Interviewer: How does a minibinder grip a surface where exposed leucines lie among charged and polar side chains? That is the problem at this site on an HTH iclR-type domain-containing protein.

The target sequence is: MRVPLADWMTPADRSILERLQNEGNDELVLTPALIAENTDYARTTVREHLGTLLDHELVEYHDEERAIYRLSERGRAYLAGEIDAAELENSE

The starting binder is: SQNSESYFAAVAMLAKDGDLREMRESMEILRSNGKSKEVFARAYAKHRKFIEANPEAKAIFMEFIQ

Predicted starting complex, target first:
Amino acid sequence: MRVPLADWMTPADRSILERLQNEGNDELVLTPALIAENTDYARTTVREHLGTLLDHELVEYHDEERAIYRLSERGRAYLAGEIDAAELENSE
Amino acid sequence: SQNSESYFAAVAMLAKDGDLREMRESMEILRSNGKSKEVFARAYAKHRKFIEANPEAKAIFMEFIQ
Repeated sequence: MRVPLADWMTPADRSILERLQNEGNDELVLTPALIAENTDYARTTVREHLGTLLDHELVEYHDEERAIYRLSERGRAYLAGEIDAAELENSE
Repeated sequence: SQNSESYFAAVAMLAKDGDLREMRESMEILRSNGKSKEVFARAYAKHRKFIEANPEAKAIFMEFIQ
């Protein structure tokens, strides 16, 4: 059962996080192109949503200069159901 | 296990679009995850039209095969 979306999240955001989590295997460190290939979303859409996820600290740069991304500790907690959706929605 | 075929399709599109930095970084990730020179060679053959559309992309790809 998937963790519910926060009100600002779209299914694309959750799909990106789930791809980086790679549940059942080691977490992945990926470029936007590699993330997009295993989702239903174009690379440009993935890049846009990675920006939103960075702002909410659910992903982090593995290498900012090379635009390589990984799941953050907060992103891990969200996917594990350890962060209340209301907490994510109060990130002002 | 990773889906090599879909990842190499993404690499081929980067080559076609001329996004050479992301192409190289994506290929380095695939190699560090254990993809062999033979896998890269098969991917090259399968996606030749897209990769050879950019001579610089071809040169980059050949580094991973040799």

Designer: All structures and binding effects here are model predictions, not experimental findings. Each step modifies the working design, meaning the best so far, and only improvements carry forward.

Interviewer: In the binder's first helix, Y7 touches target L34 and hydrogen-bonds to target N38, while L14 meets target A33 and R43. Does Y7->N with L14->N improve binding?

Designer: No, predicted binding is about the same. N7 keeps both partners, which may cushion the change. N14 makes little contact and binder E22 loses its salt bridge to target R43, but packing grows elsewhere.

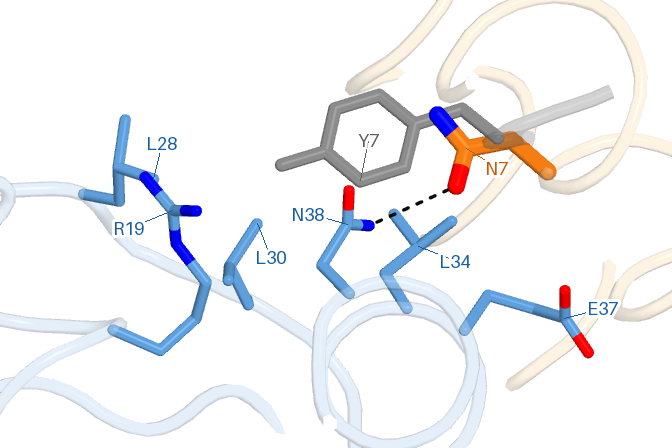
Y7->N near target L34 and N38, with the old side chain gray, the new orange and target residues blue. Throughout, dashed lines are the polar contacts of just the one model drawn; a bond that most other predictions lack is treated as absent in the text.

Interviewer: In the second helix, S26 hydrogen-bonds to target T31 and touches L34; E28 grazes target R66. Is S26->I with E28->T likely to strengthen binding?

Designer: No, it probably weakens it. No reliable binding arrangement emerges. Losing the serine hydroxyl is a plausible cause, though the replacements aren't separated.

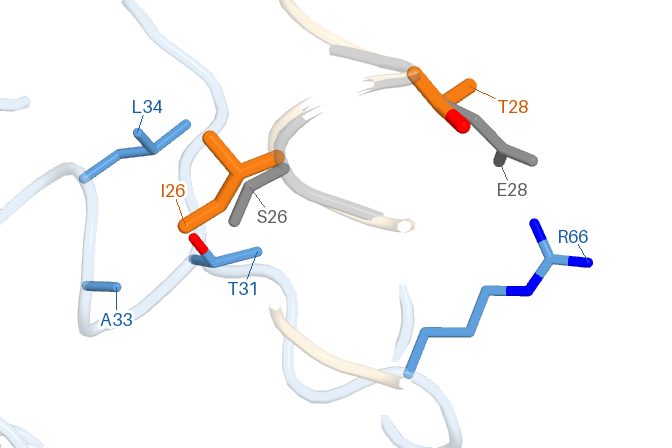
S26->I and E28->T overlaid on the earlier pose, near target T31, L34 and R66.

Interviewer: Binder E22 touches target T31, hydrogen-bonds to the A33 backbone and pairs with R43. Does E22->Q with S26->I push affinity up or down?

Designer: Down, the prediction says, with the binder's placement uncertain. Glutamine lacks the charge and isoleucine the hydroxyl, so both polar attachments may suffer.

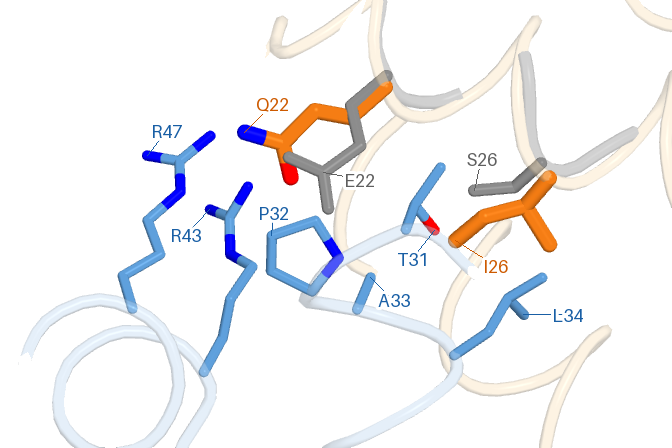
E22->Q and S26->I overlaid on the earlier pose, near target T31, A33 and R43.

Interviewer: Binder loop residue N3 grazes target N38, and first-helix A9 has no steady partner. What do N3->F and A9->I do to affinity?

Designer: They raise predicted affinity greatly, giving a new working design. F3 lies against target L28 and L30, I9 reaches target E37, and binder A10 gains target A33. Covering exposed leucines with an aromatic ring probably helps, though either replacement could contribute.

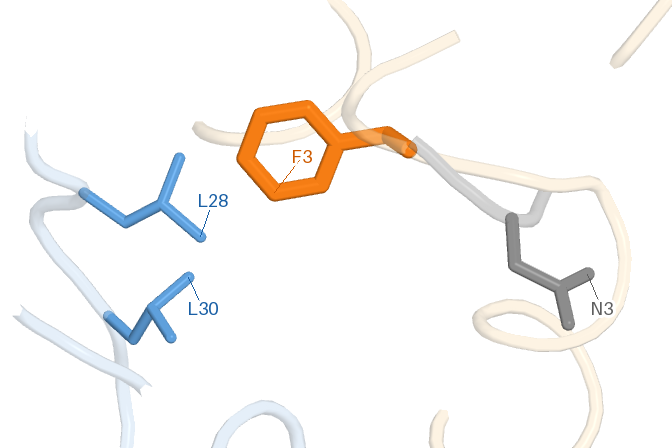
N3->F near target L28 and L30, with the old binder overlaid on the new pose.

Interviewer: Y7 now touches target E37 as well as L34 and N38, and E22 retains its partners. Is Y7->F with E22->S an improvement?

Designer: No, a large predicted regression, with no dependable pose. Phenylalanine cannot hydrogen-bond to target N38, and serine cannot form the salt bridge to target R43; either loss might matter.

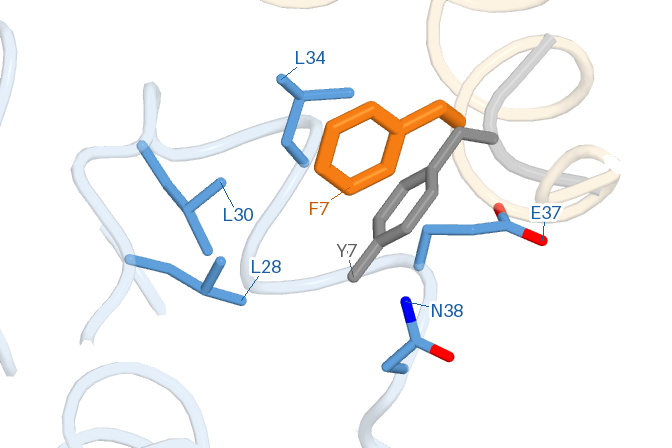
Y7->F overlaid on the earlier pose, near target L34, E37 and N38.

Interviewer: F3 covers target L28 and L30, while first-helix S6 skims target E37. Is F3->V with S6->G likely to strengthen binding?

Designer: No, it probably weakens it severely. The contacts are uncertain, but valine offers the leucines less surface, and glycine may loosen the helix.

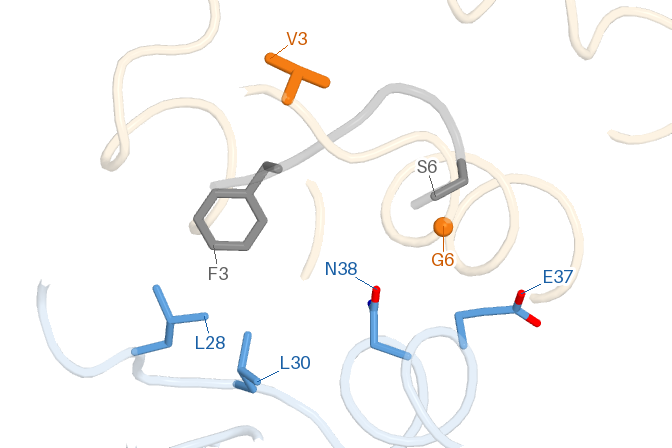
F3->V and S6->G near target L28, L30 and E37.

Interviewer: Y7 hydrogen-bonds to target N38, and S26 to target T31. Which way does Y7->F with S26->I push affinity?

Designer: Far down in the prediction, without a settled placement. Both hydroxyls disappear, and branched isoleucine may also crowd target T31.

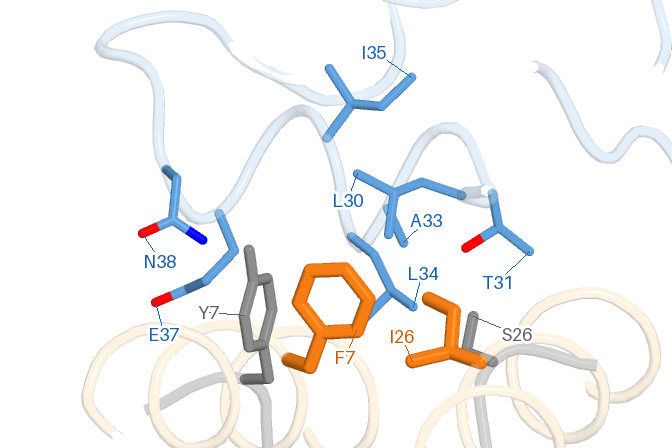
Y7->F and S26->I overlaid on the earlier pose, near target T31, L34 and N38.

Interviewer: S6 only brushes target E37. What does S6->Y alone do to affinity?

Designer: It lowers predicted affinity. Tyrosine makes similarly faint contact there, so the contacts don't explain the loss.

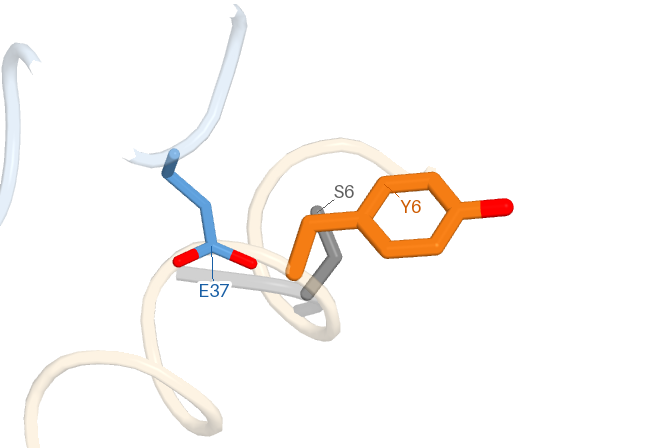
S6->Y beside target E37.

Interviewer: With S6 near target E37 and E22 paired with target R43, does S6->N plus E22->Q improve binding?

Designer: No, modelled binding regresses sharply, and the docking is unreliable. Glutamine roughly preserves glutamate's shape, making lost charge a suspect, although N6 may also cost something.

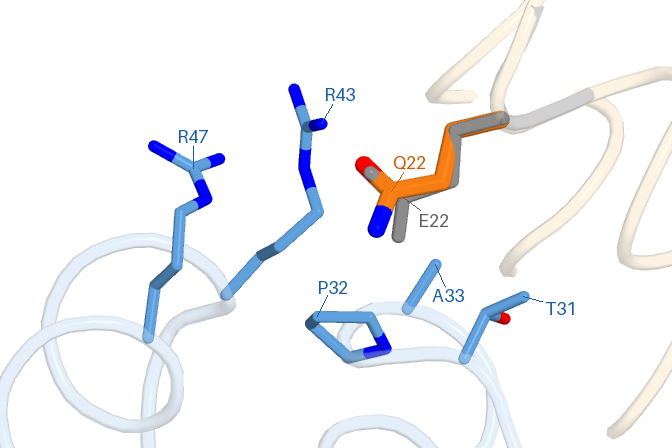
E22->Q overlaid on the earlier pose, near target T31, A33 and R43.

Interviewer: Y7 meets target L34, E37 and N38; second-helix E25 forms a salt bridge with target R66. Is Y7->W with E25->G likely to strengthen binding?

Designer: Yes, by a large predicted margin, and both join the working design. W7 rests against target L30, L34 and N38, while G25 makes little contact. Binder R21 now hydrogen-bonds to the target's E64 backbone and touches its E65 and R66, though I9 and A10 lose some packing. Removing the glutamate may let that target loop settle differently, but tryptophan's share is unresolved.

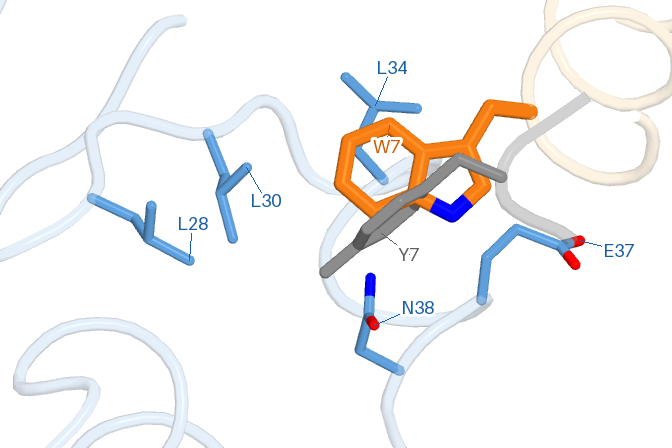
Y7->W near target L30, L34 and N38.

Interviewer: E22 now pairs with target R43 and R47, and G25 skims target T31, R66 and I68. Do E22->W and G25->I move affinity up or down?

Designer: Steeply down, as modelled, with no trustworthy pose. The charge pairing is removed, and both larger side chains may lack room.

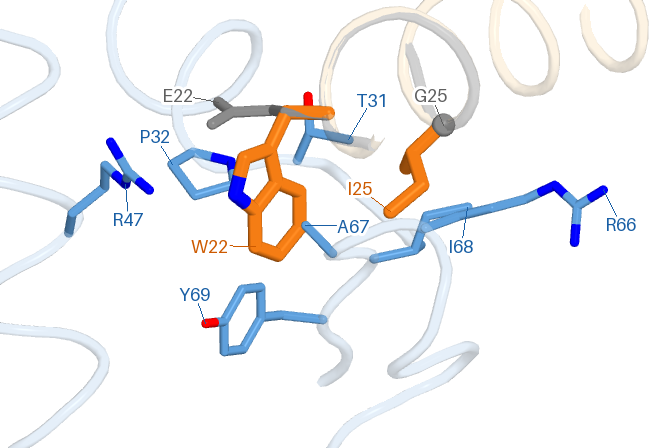
E22->W and G25->I overlaid on the earlier pose, near target T31, R47 and R66.

Interviewer: Second-helix R21 lies along target E64 through A67, beside E22 and its arginine partners. What do R21->E and E22->S do to affinity?

Designer: They lower computed affinity greatly and leave the arrangement unclear. E21 may repel target E64 and E65, while serine gives up the salt bridges.

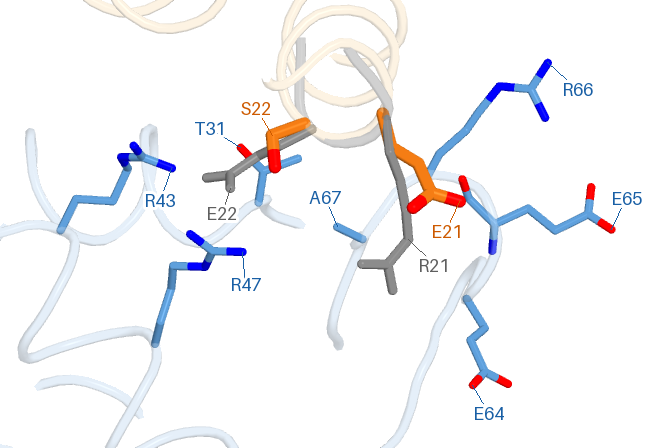
R21->E and E22->S overlaid on the earlier pose, near target R43, R47, E64 and E65.

Interviewer: Binder loop residue D19 forms a salt bridge with target R43, and S6 still grazes target E37. Is S6->I with D19->W an improvement?

Designer: No, a large predicted regression, with no firm placement. Tryptophan probably suits that arginine less than aspartate does, though isoleucine could share the blame.

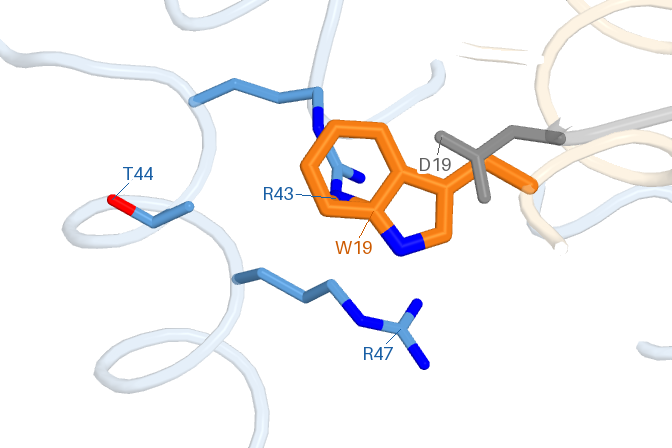
D19->W near target R43, T44 and R47.

Interviewer: L14 and E22 both contact target A33 and R43. Is L14->F with E22->L likely to strengthen binding?

Designer: No, it probably weakens it greatly. The new contacts are unresolved, but leucine's side chain can neither accept a hydrogen bond nor balance arginine's charge. Phenylalanine might add crowding.

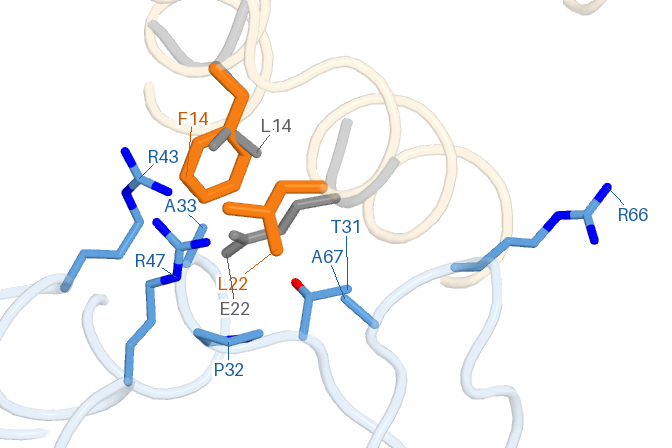
L14->F and E22->L overlaid on the earlier pose, near target A33, R43 and R47.

Interviewer: Again S6 borders target E37, and E22 engages the target arginines. Where do S6->R and E22->V push affinity?

Designer: Far down, by prediction, with no convincing pose. Any attraction between R6 and target E37 apparently cannot offset losing the glutamate.

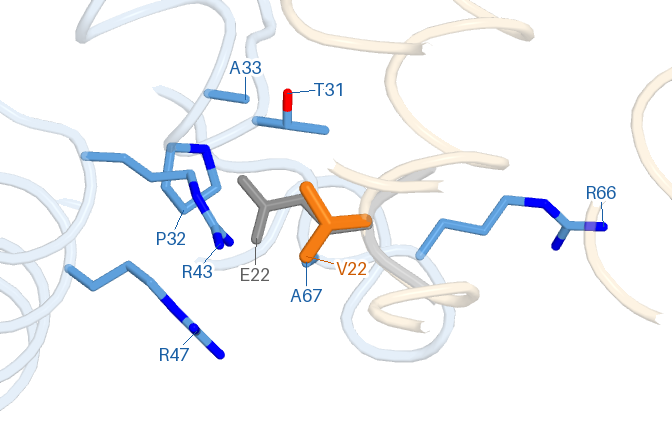
E22->V overlaid on the earlier pose, near target A33, R43 and R47.

Interviewer: W7 lies against target L30, L34 and N38. What does W7->D do to affinity?

Designer: It raises predicted affinity, and D7 enters the working design. It touches target L34 and hydrogen-bonds to target N38. Binder F3 regains target L30 and A10 regains target A33, although R21 loses some packing. A smaller residue may let its neighbours seat better.

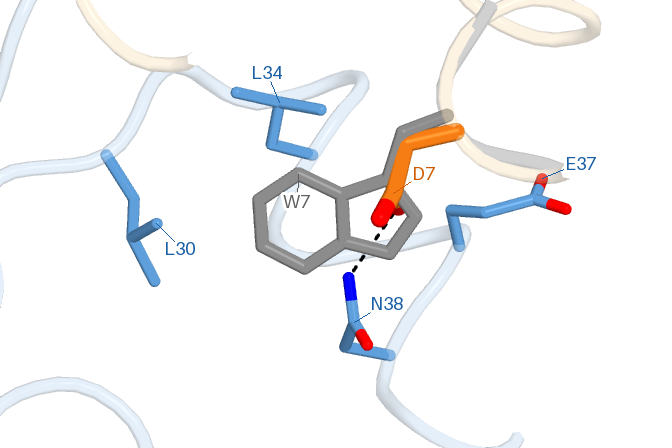
W7->D near target L30, L34 and N38.

Interviewer: Given D7's contacts with target L34 and N38, does D7->A improve binding?

Designer: No, predicted binding is neither better nor worse, so D7 stays. Alanine only skims target L34 and E37, while binder S6 gains a hydrogen bond to that E37. The bond to target N38 seems dispensable, or compensated.

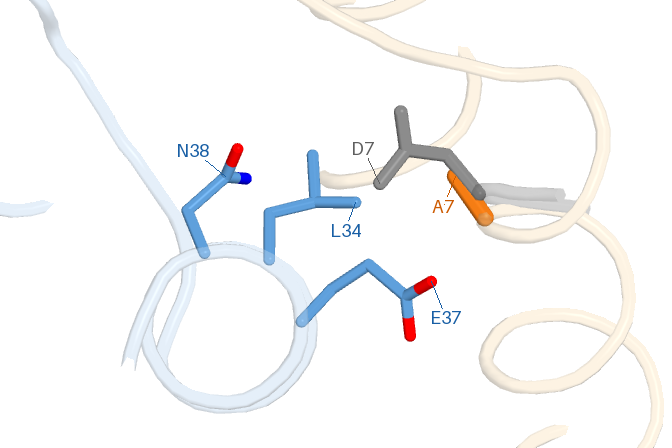
D7->A near target L34, E37 and N38.

Interviewer: D7 and S26 both touch target L34, bonding to target N38 and T31 respectively. Is D7->R with S26->N likely to strengthen binding?

Designer: No, it probably weakens it sharply, and the binder finds no reliable position. Asparagine may fit poorly in serine's space, but arginine's effect isn't isolated.

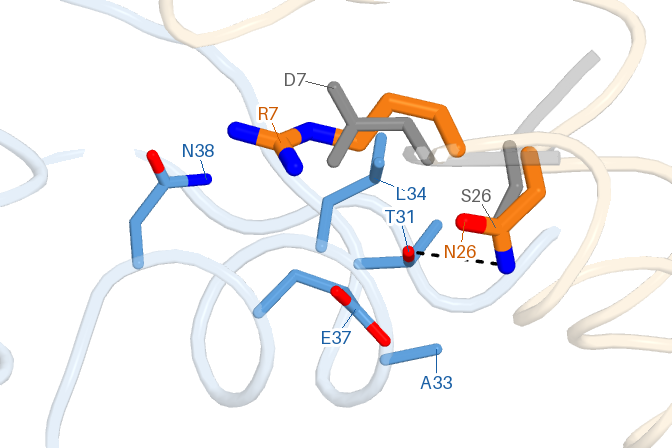
D7->R and S26->N near target T31, L34 and N38.

Interviewer: Which design ranks highest overall?

Designer: The one carrying N3->F, Y7->D, A9->I and E25->G, predicted to bind far better than the start: SQFSESDFIAVAMLAKDGDLREMRGSMEILRSNGKSKEVFARAYAKHRKFIEANPEAKAIFMEFIQ

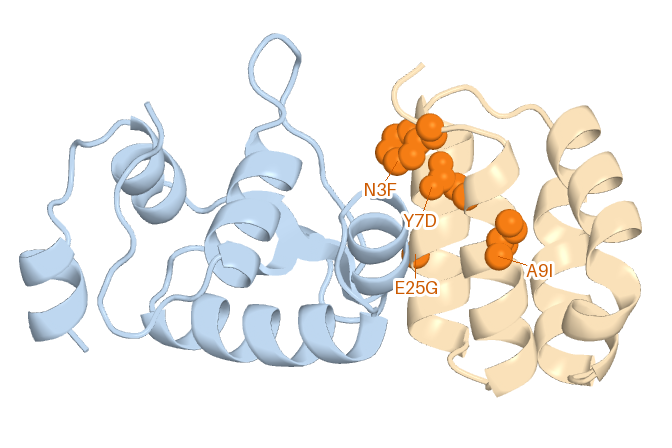
The final complex, with target pale blue, binder pale orange and side chains differing from the start as orange spheres.

Interviewer: What does this target want from a binder?

Designer: The predictions favor acidic D19 and E22 facing target R43, with E22 also bonding to the target's A33 backbone, and small, polar S26 beside target T31. Every variant altering these ranks lower, though always with another replacement present. They also favor hydrophobic cover: F3 on target L30, A10 and L14 on target A33, and I29 on target L30 and L34.

F3 and I9 are supported as a pair, and G25 only alongside another change. At binder position 7, aspartate outranks tryptophan, and alanine does about as well as aspartate. The predictions argue against tyrosine at binder position 6, enlarging S26, or removing the negative charges facing target R43.